# Swaps in a helical minibinder against a bacterial VOC family protein

The starting design is an 82-residue minibinder whose two helices lie across the strands and neighbouring loops of its target, a bacterial VOC family protein.

Target: MARKKQNGKKSTAKSTKKSAAKKSGSSGSRGKAKTPKKASPVKHKGVPSGYTSITPYISVENADQAIDFYRRAFDAKEKGRLSMPDGRIAHAEIQIGNALIMLSDAAPEWNNPGPRQIGGTPVTLHLYVADVDRTFQKAIDAGATVERPVDDQFYGDRMGVLLDPYGHRWSVGTQLEQLTFRQMQTRMEKIFGAE

Starting design: MSYDEQLAQIERYMEAVREQAEDEAAEIEREIREAEREGGEEGRARAEELREELAALYRMLGFALDFLQEFFDYVRRLRAAA

Predicted structure:
Amino acid sequence: MARKKQNGKKSTAKSTKKSAAKKSGSSGSRGKAKTPKKASPVKHKGVPSGYTSITPYISVENADQAIDFYRRAFDAKEKGRLSMPDGRIAHAEIQIGNALIMLSDAAPEWNNPGPRQIGGTPVTLHLYVADVDRTFQKAIDAGATVERPVDDQFYGDRMGVLLDPYGHRWSVGTQLEQLTFRQMQTRMEKIFGAE
Amino acid sequence: MSYDEQLAQIERYMEAVREQAEDEAAEIEREIREAEREGGEEGRARAEELREELAALYRMLGFALDFLQEFFDYVRRLRAAA
């Protein structure tokens, strides 16, 4: 087997990466100067492009299969992954809507359990989508279970709650109406107030 | 598996993940050179996109190595307490 890559001196740190490379689009920005001296200052107040200040980082069993579930349920787009030799994912990133989610395989033997090993999760990920009824059904078809059926809420959202096959909880909603506080108050009085 | 064996396994995983990222980066670098050779506004725009992807790949490698380092540190603490 002589196909071993020869990453001699030339392949020092510079010979890098491609898993996320299959994106199209144009940025219009010039590339780096031909003679860069050192790293550029941070331009985003420390938040890299494509990330938000809170970027979820979840553990799941069988992360490869979980990414396929999130693709089918939530139209997730895989941005990239790095796998360990045993097939588990050390790190992966998926895009759902305008948000990036980081995930890794659970490794309970090394003190990194997922929700199934813990027996629950204290976190609910709230996902806004264009059509909650469609997304809810896609998630069920992909293997999620219903924790709370989709219904209209007094504050103008239509939402429900799902438990995904990996034990993470998702509340999924669509804002149907943008209500003033008085409109919400009136609705609440009809629901909860007798007077 | 002994703690020393687990530590060695985690180190092999770190090396393998690093090599995977370096192999992918080499492919992206080849695509950058092709885009620059084709030239024009489209070639330069594609090369810039590929450089952004390359930076993202290295950031992902950092997260993957941090993930494995936490396992290494955990097992090392168990060995020290044993």

Binder V17, A21, M60, L61 and A64 gather around target L82, on a strand. Binder F63 and F67 cover more of the sheet, while I10, Y13, F71 and Y74 meet target W110, in a loop. Below, residues belong to the binder unless marked as the target's.

All structures and outcomes here are computed predictions, with nothing measured in a lab.

## Step 1: E to R at position 24, E to H at 49, Y to Q at 74

With these swaps, the binder's predicted hold loosens. Y74 on helix 2 starts against target W110 and N111, E24 grazes target L82, and E49 has no lasting contact. The variant cannot be placed reliably, so blaming the lost aromatic ring is only an inference.

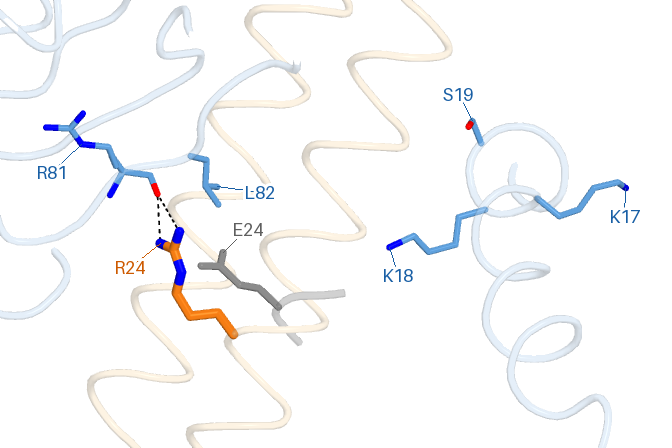
E to R at position 24 near target R81 and L82, with the old side chain gray, the new one orange and target residues blue. Dashes in these pictures mark polar contacts in a single prediction; the discussion ignores those that don't recur across predictions.

## Step 2: A to Q at position 81

For this variant, predicted binding is about the same. The pose shifts, but neither side chain engages the target from this end of helix 2.

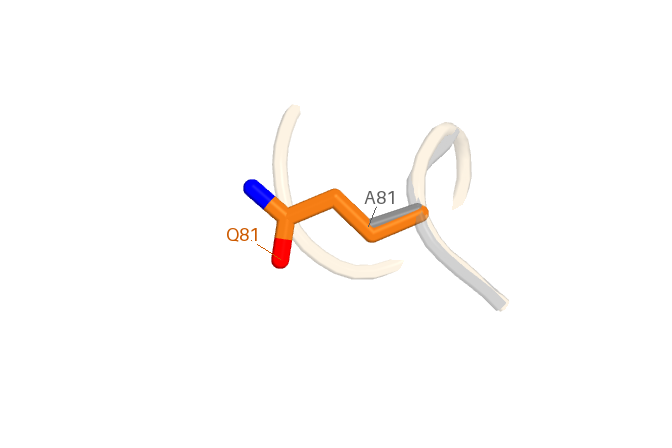
A to Q at position 81, with no target residue near enough to draw.

## Step 3: Q to Y at position 20, E to D at 24, L to I at 54

If these swaps go in, the computed verdict is impairment. Q20 on helix 1 lies against target L82 and hydrogen-bonds to the backbone of target S83; the other two contribute little contact. Tyrosine may be unable to reproduce that bond, though no dependable pose emerges to check.

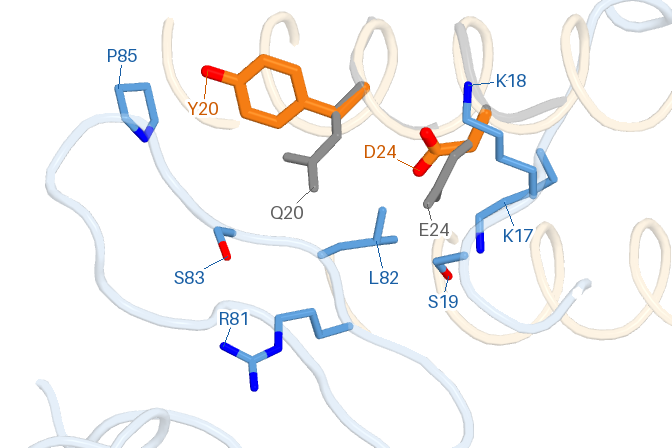
Q to Y at position 20 and E to D at 24, beside target L82 and S83.

## Step 4: Q to W at position 6

Introduced alone, this swap impairs predicted binding. Q6 on helix 1 hydrogen-bonds to target W110. The variant's placement is uncertain, but a bulky indole may fit poorly where the slim amide sits.

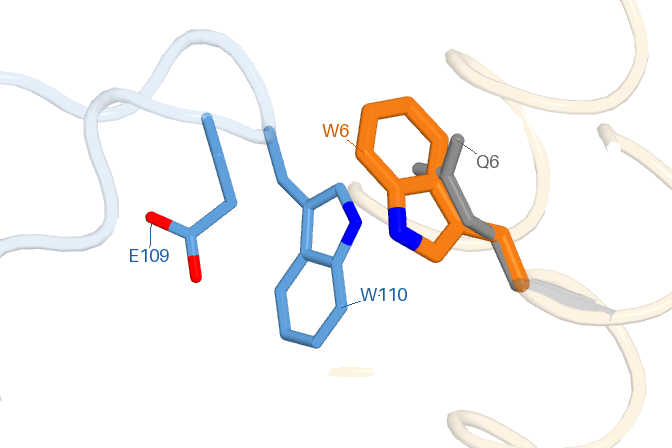
Q to W at position 6, beside target E109 and W110.

## Step 5: E to Y at position 24, E to M at 53, L to S at 54

Next to the working design, this variant is predicted to bind about equally well. Y24 rests on target L82, which glutamate only brushes, yet brings no evident gain. Positions 53 and 54 stay clear of the target.

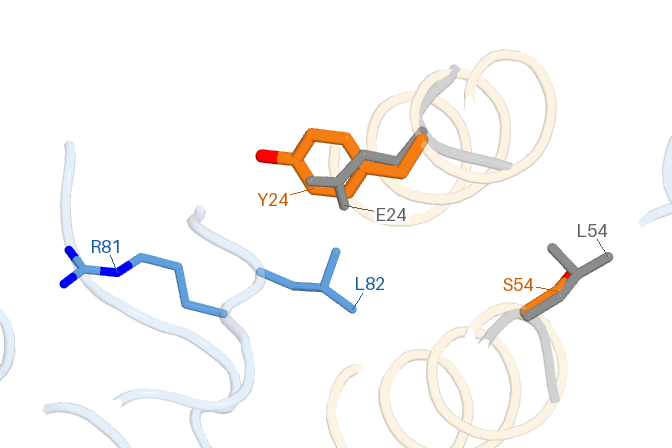
E to Y at position 24 and L to S at 54, with target R81 and L82.

## Step 6: A to R at position 56

With this swap, the modelled hold tightens greatly. Alanine on helix 2 has no stable partner, whereas arginine forms a salt bridge with target E93, hydrogen-bonds to target Y51 and lies along target Y51 and K79. The pose shifts, bringing R59 against target Y51 too. These gains apparently outweigh the nearby positive charge of target K79. This becomes the working design.

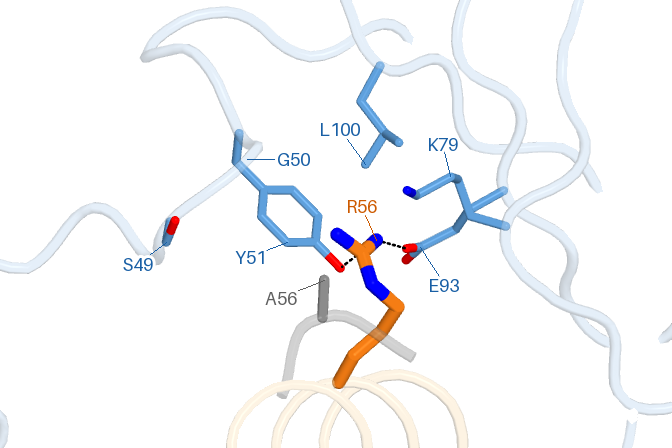
A to R at position 56, among target Y51, K79 and E93.

## Step 7: E to Y at position 22, R to I at 56, L to R at 57

For this variant, predicted binding is far worse. I56 only skims target Y51 and E93, without the hydrogen bond or salt bridge. R57 gives up leucine's contacts with target S15 and T16, and Y22 finds no partner. Losing R56 is the likeliest cause, although V17 and M60 also lose some packing.

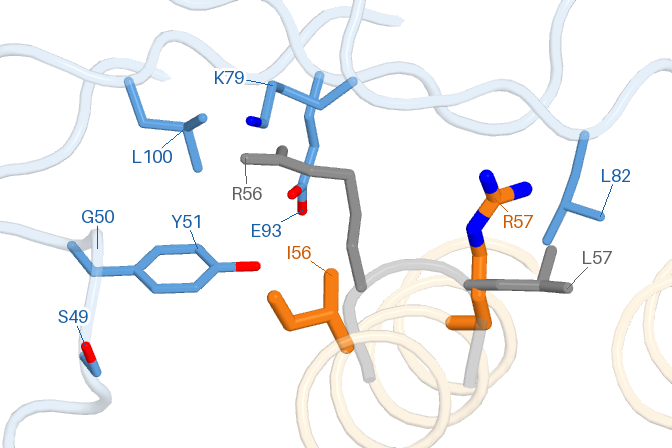
R to I at position 56 and L to R at 57, near target Y51, K79 and E93.

## Step 8: R to F at position 12, Y to R at 58, F to A at 71

If these swaps are made, the predicted verdict is improvement. F12 lays a ring on target P85, where arginine has no regular contact. R58 drops tyrosine's contacts with target K17 and K18. A71 keeps target W110 but loses target A107 and N112.

In the shifted pose, F67 and L68 reach target W110 as Q6 and Q9 leave it, and R56 loses its hydrogen bond to target Y51. The smaller alanine may let helix 2 settle differently, but no swap is isolated. All three carry forward into the working design.

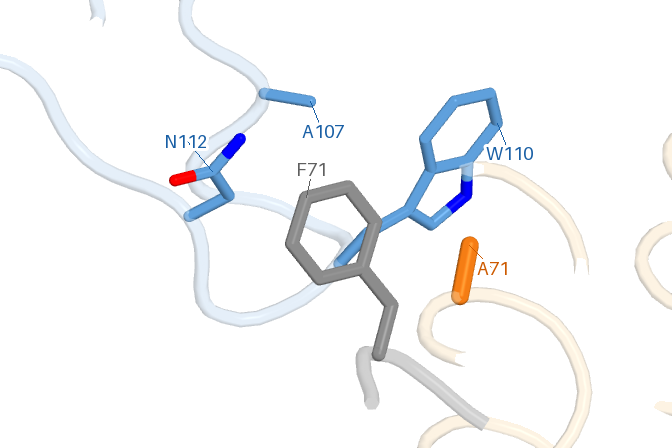
F to A at position 71, beside target A107, W110 and N112.

## Step 9: A to G at position 21, F to M at 67, A to M at 71

Introduced together, these swaps have little effect on predicted binding. G21 nearly loses target L82, and M67 lacks phenylalanine's contacts with target M84 and W110. M71 adds target N112 while Q6 and Q9 return to target W110, so gains may offset losses.

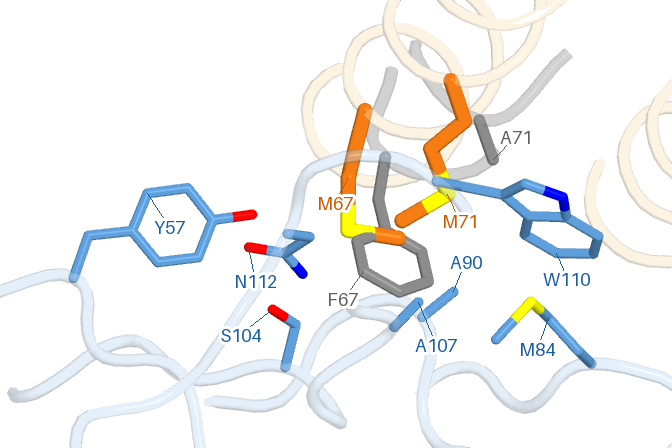
F to M at position 67 and A to M at 71, near target A90, S104 and W110.

## Step 10: F to D at position 72

Compared with the working design, this variant is expected to bind about as well. Aspartate loses the ring's contact with target K23, suggesting that this contact matters little.

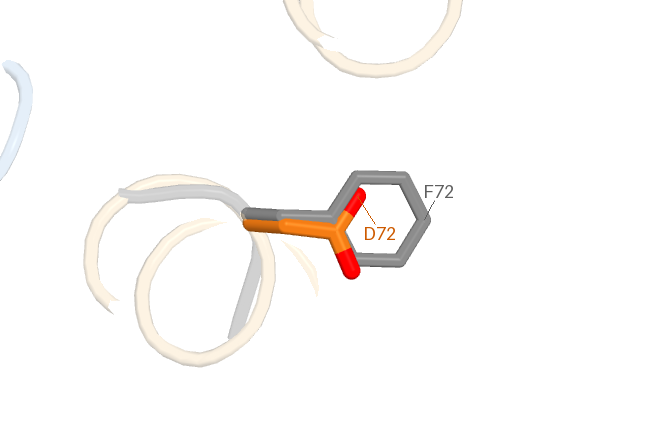
F to D at position 72, with no target residue within drawing range.

## Step 11: E to S at position 15, E to D at 19, E to Y at 24

With these helix 1 swaps, the predicted hold is essentially unchanged. The shorter residues at 15 and 19 release the target's K14 to T16 stretch. Y24 meets target Q6 and L82 while A21 leaves the latter, perhaps an even trade.

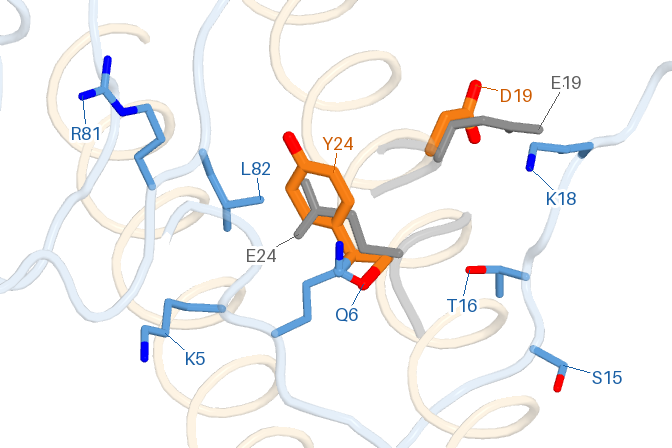
E to Y at position 24 and E to D at 19, with target Q6, S15 and L82.

## Step 12: E to Q at position 11, L to A at 65, R to K at 76

For this variant, the modelled interface binds much as before. The old side chains only graze target K18, S19 or K23, and the new ones make no persistent contact, so little seems to be at stake.

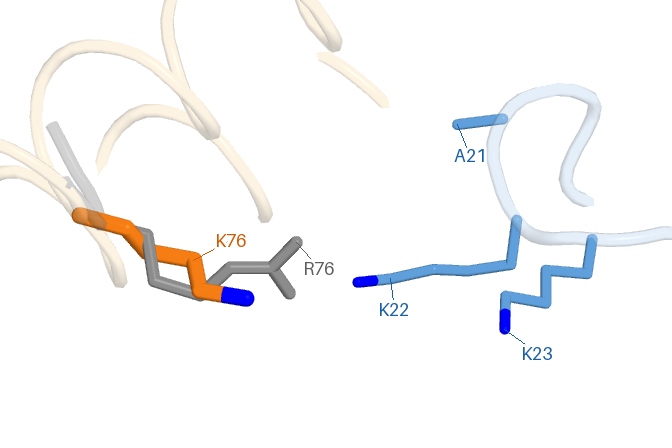
R to K at position 76, near target K22 and K23.

## Step 13: E to H at position 11, A to R at 21, A to Y at 64

If these swaps go in, the computed verdict is severe impairment. R21 and Y64 both still touch target L82, and Y64 adds target M84, but V17 loses both and Q20 no longer rests on target L82. H11 has no partner. Large residues replacing the two alanines plausibly wedge helix 1 off this patch, though their effects cannot be separated.

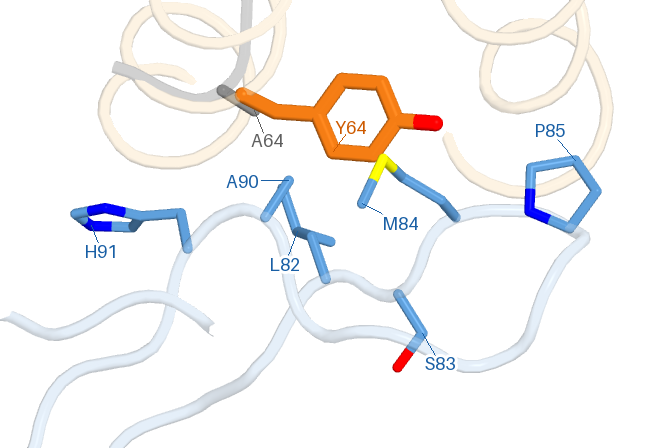
A to Y at position 64, among target L82, M84 and A90.

## Step 14: E to L at position 15, A to L at 16, E to K at 19

Placed in this binder, these swaps leave predicted binding about level. L16 keeps alanine's contact with target P85, while F12 loses its own. Contacts with target K14 to T16 again vanish without evident cost, and R56 regains its hydrogen bond to target Y51.

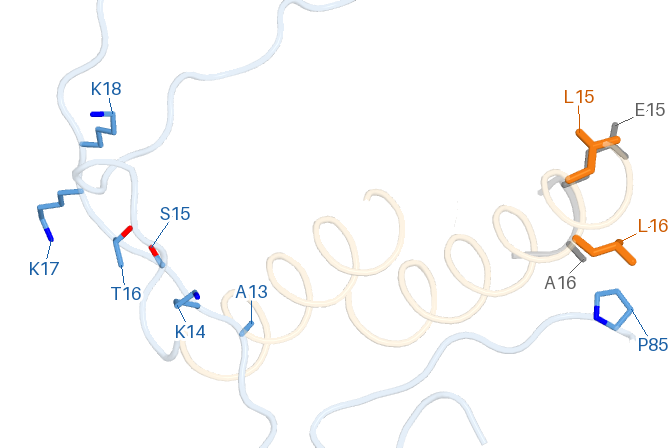
E to L at position 15 and A to L at 16, with target S15, T16 and P85.

## Step 15: F to R at position 12, R to M at 56, A to F at 71

Next to the working design, this variant is predicted to bind worse. Positions 12 and 71 revert to their starting residues and contacts. M56 still lies against target K79 and E93 but, being neutral, forms no salt bridge. Reach alone may be insufficient here, although the reversions could also explain the drop.

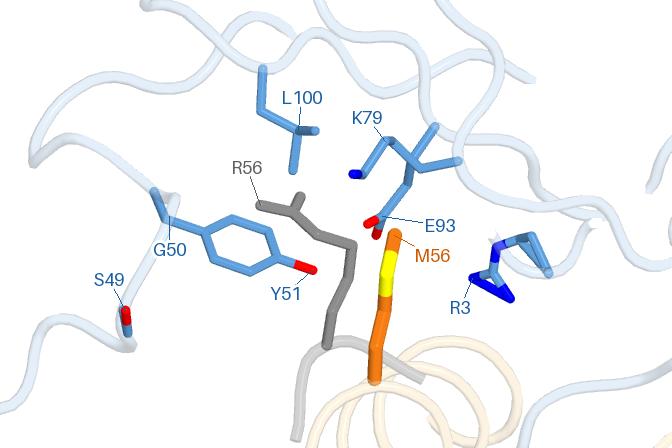
R to M at position 56, beside target K79 and E93.

## Step 16: F to Y at position 12, M to R at 14, F to R at 67

With these swaps, the computed hold stays about the same. Y12 keeps a ring on target P85, and R14 lets go of target S19. R67 exchanges phenylalanine's packing for hydrogen bonds to target Y57 and N112, which may compensate.

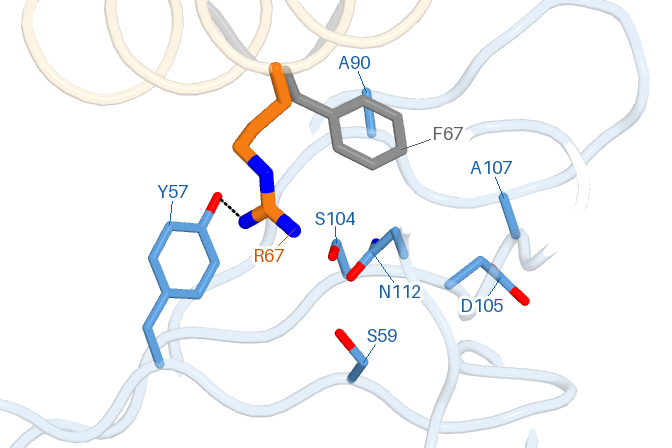
F to R at position 67, near target Y57, S104 and N112.

## The resulting design

The best design comes from step 8 and is predicted to bind far better than the start. It carries R to F at position 12, A to R at 56, Y to R at 58 and F to A at 71.

Final design: MSYDEQLAQIEFYMEAVREQAEDEAAEIEREIREAEREGGEEGRARAEELREELARLRRMLGFALDFLQEAFDYVRRLRAAA

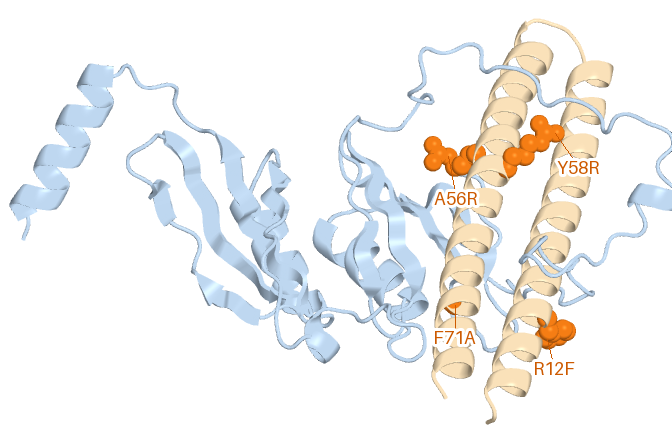
The final complex, with the target pale blue, the binder pale orange and side chains that differ from the start as orange spheres.

## What this target wants

The predictions most clearly favor arginine at position 56, long and positive enough to pair with target E93. Beside it, nonpolar V17, M60, L61, F63 and L68 cover the target surface around L82, M84 and H91, while Y13 hydrogen-bonds to target D86; these positions go untested. A ring at 12, arginine at 58 and alanine at 71 are favored as a set. Position 67 tolerates methionine or arginine in the combinations tried, and contacts with the target's K14 to K23 stretch look dispensable.

The predictions argue against tryptophan at 6. From combined swaps, they also favor keeping 21 and 64 small, a hydrogen-bonding glutamine at 20 and tyrosine at 74, and avoiding a neutral residue at 56.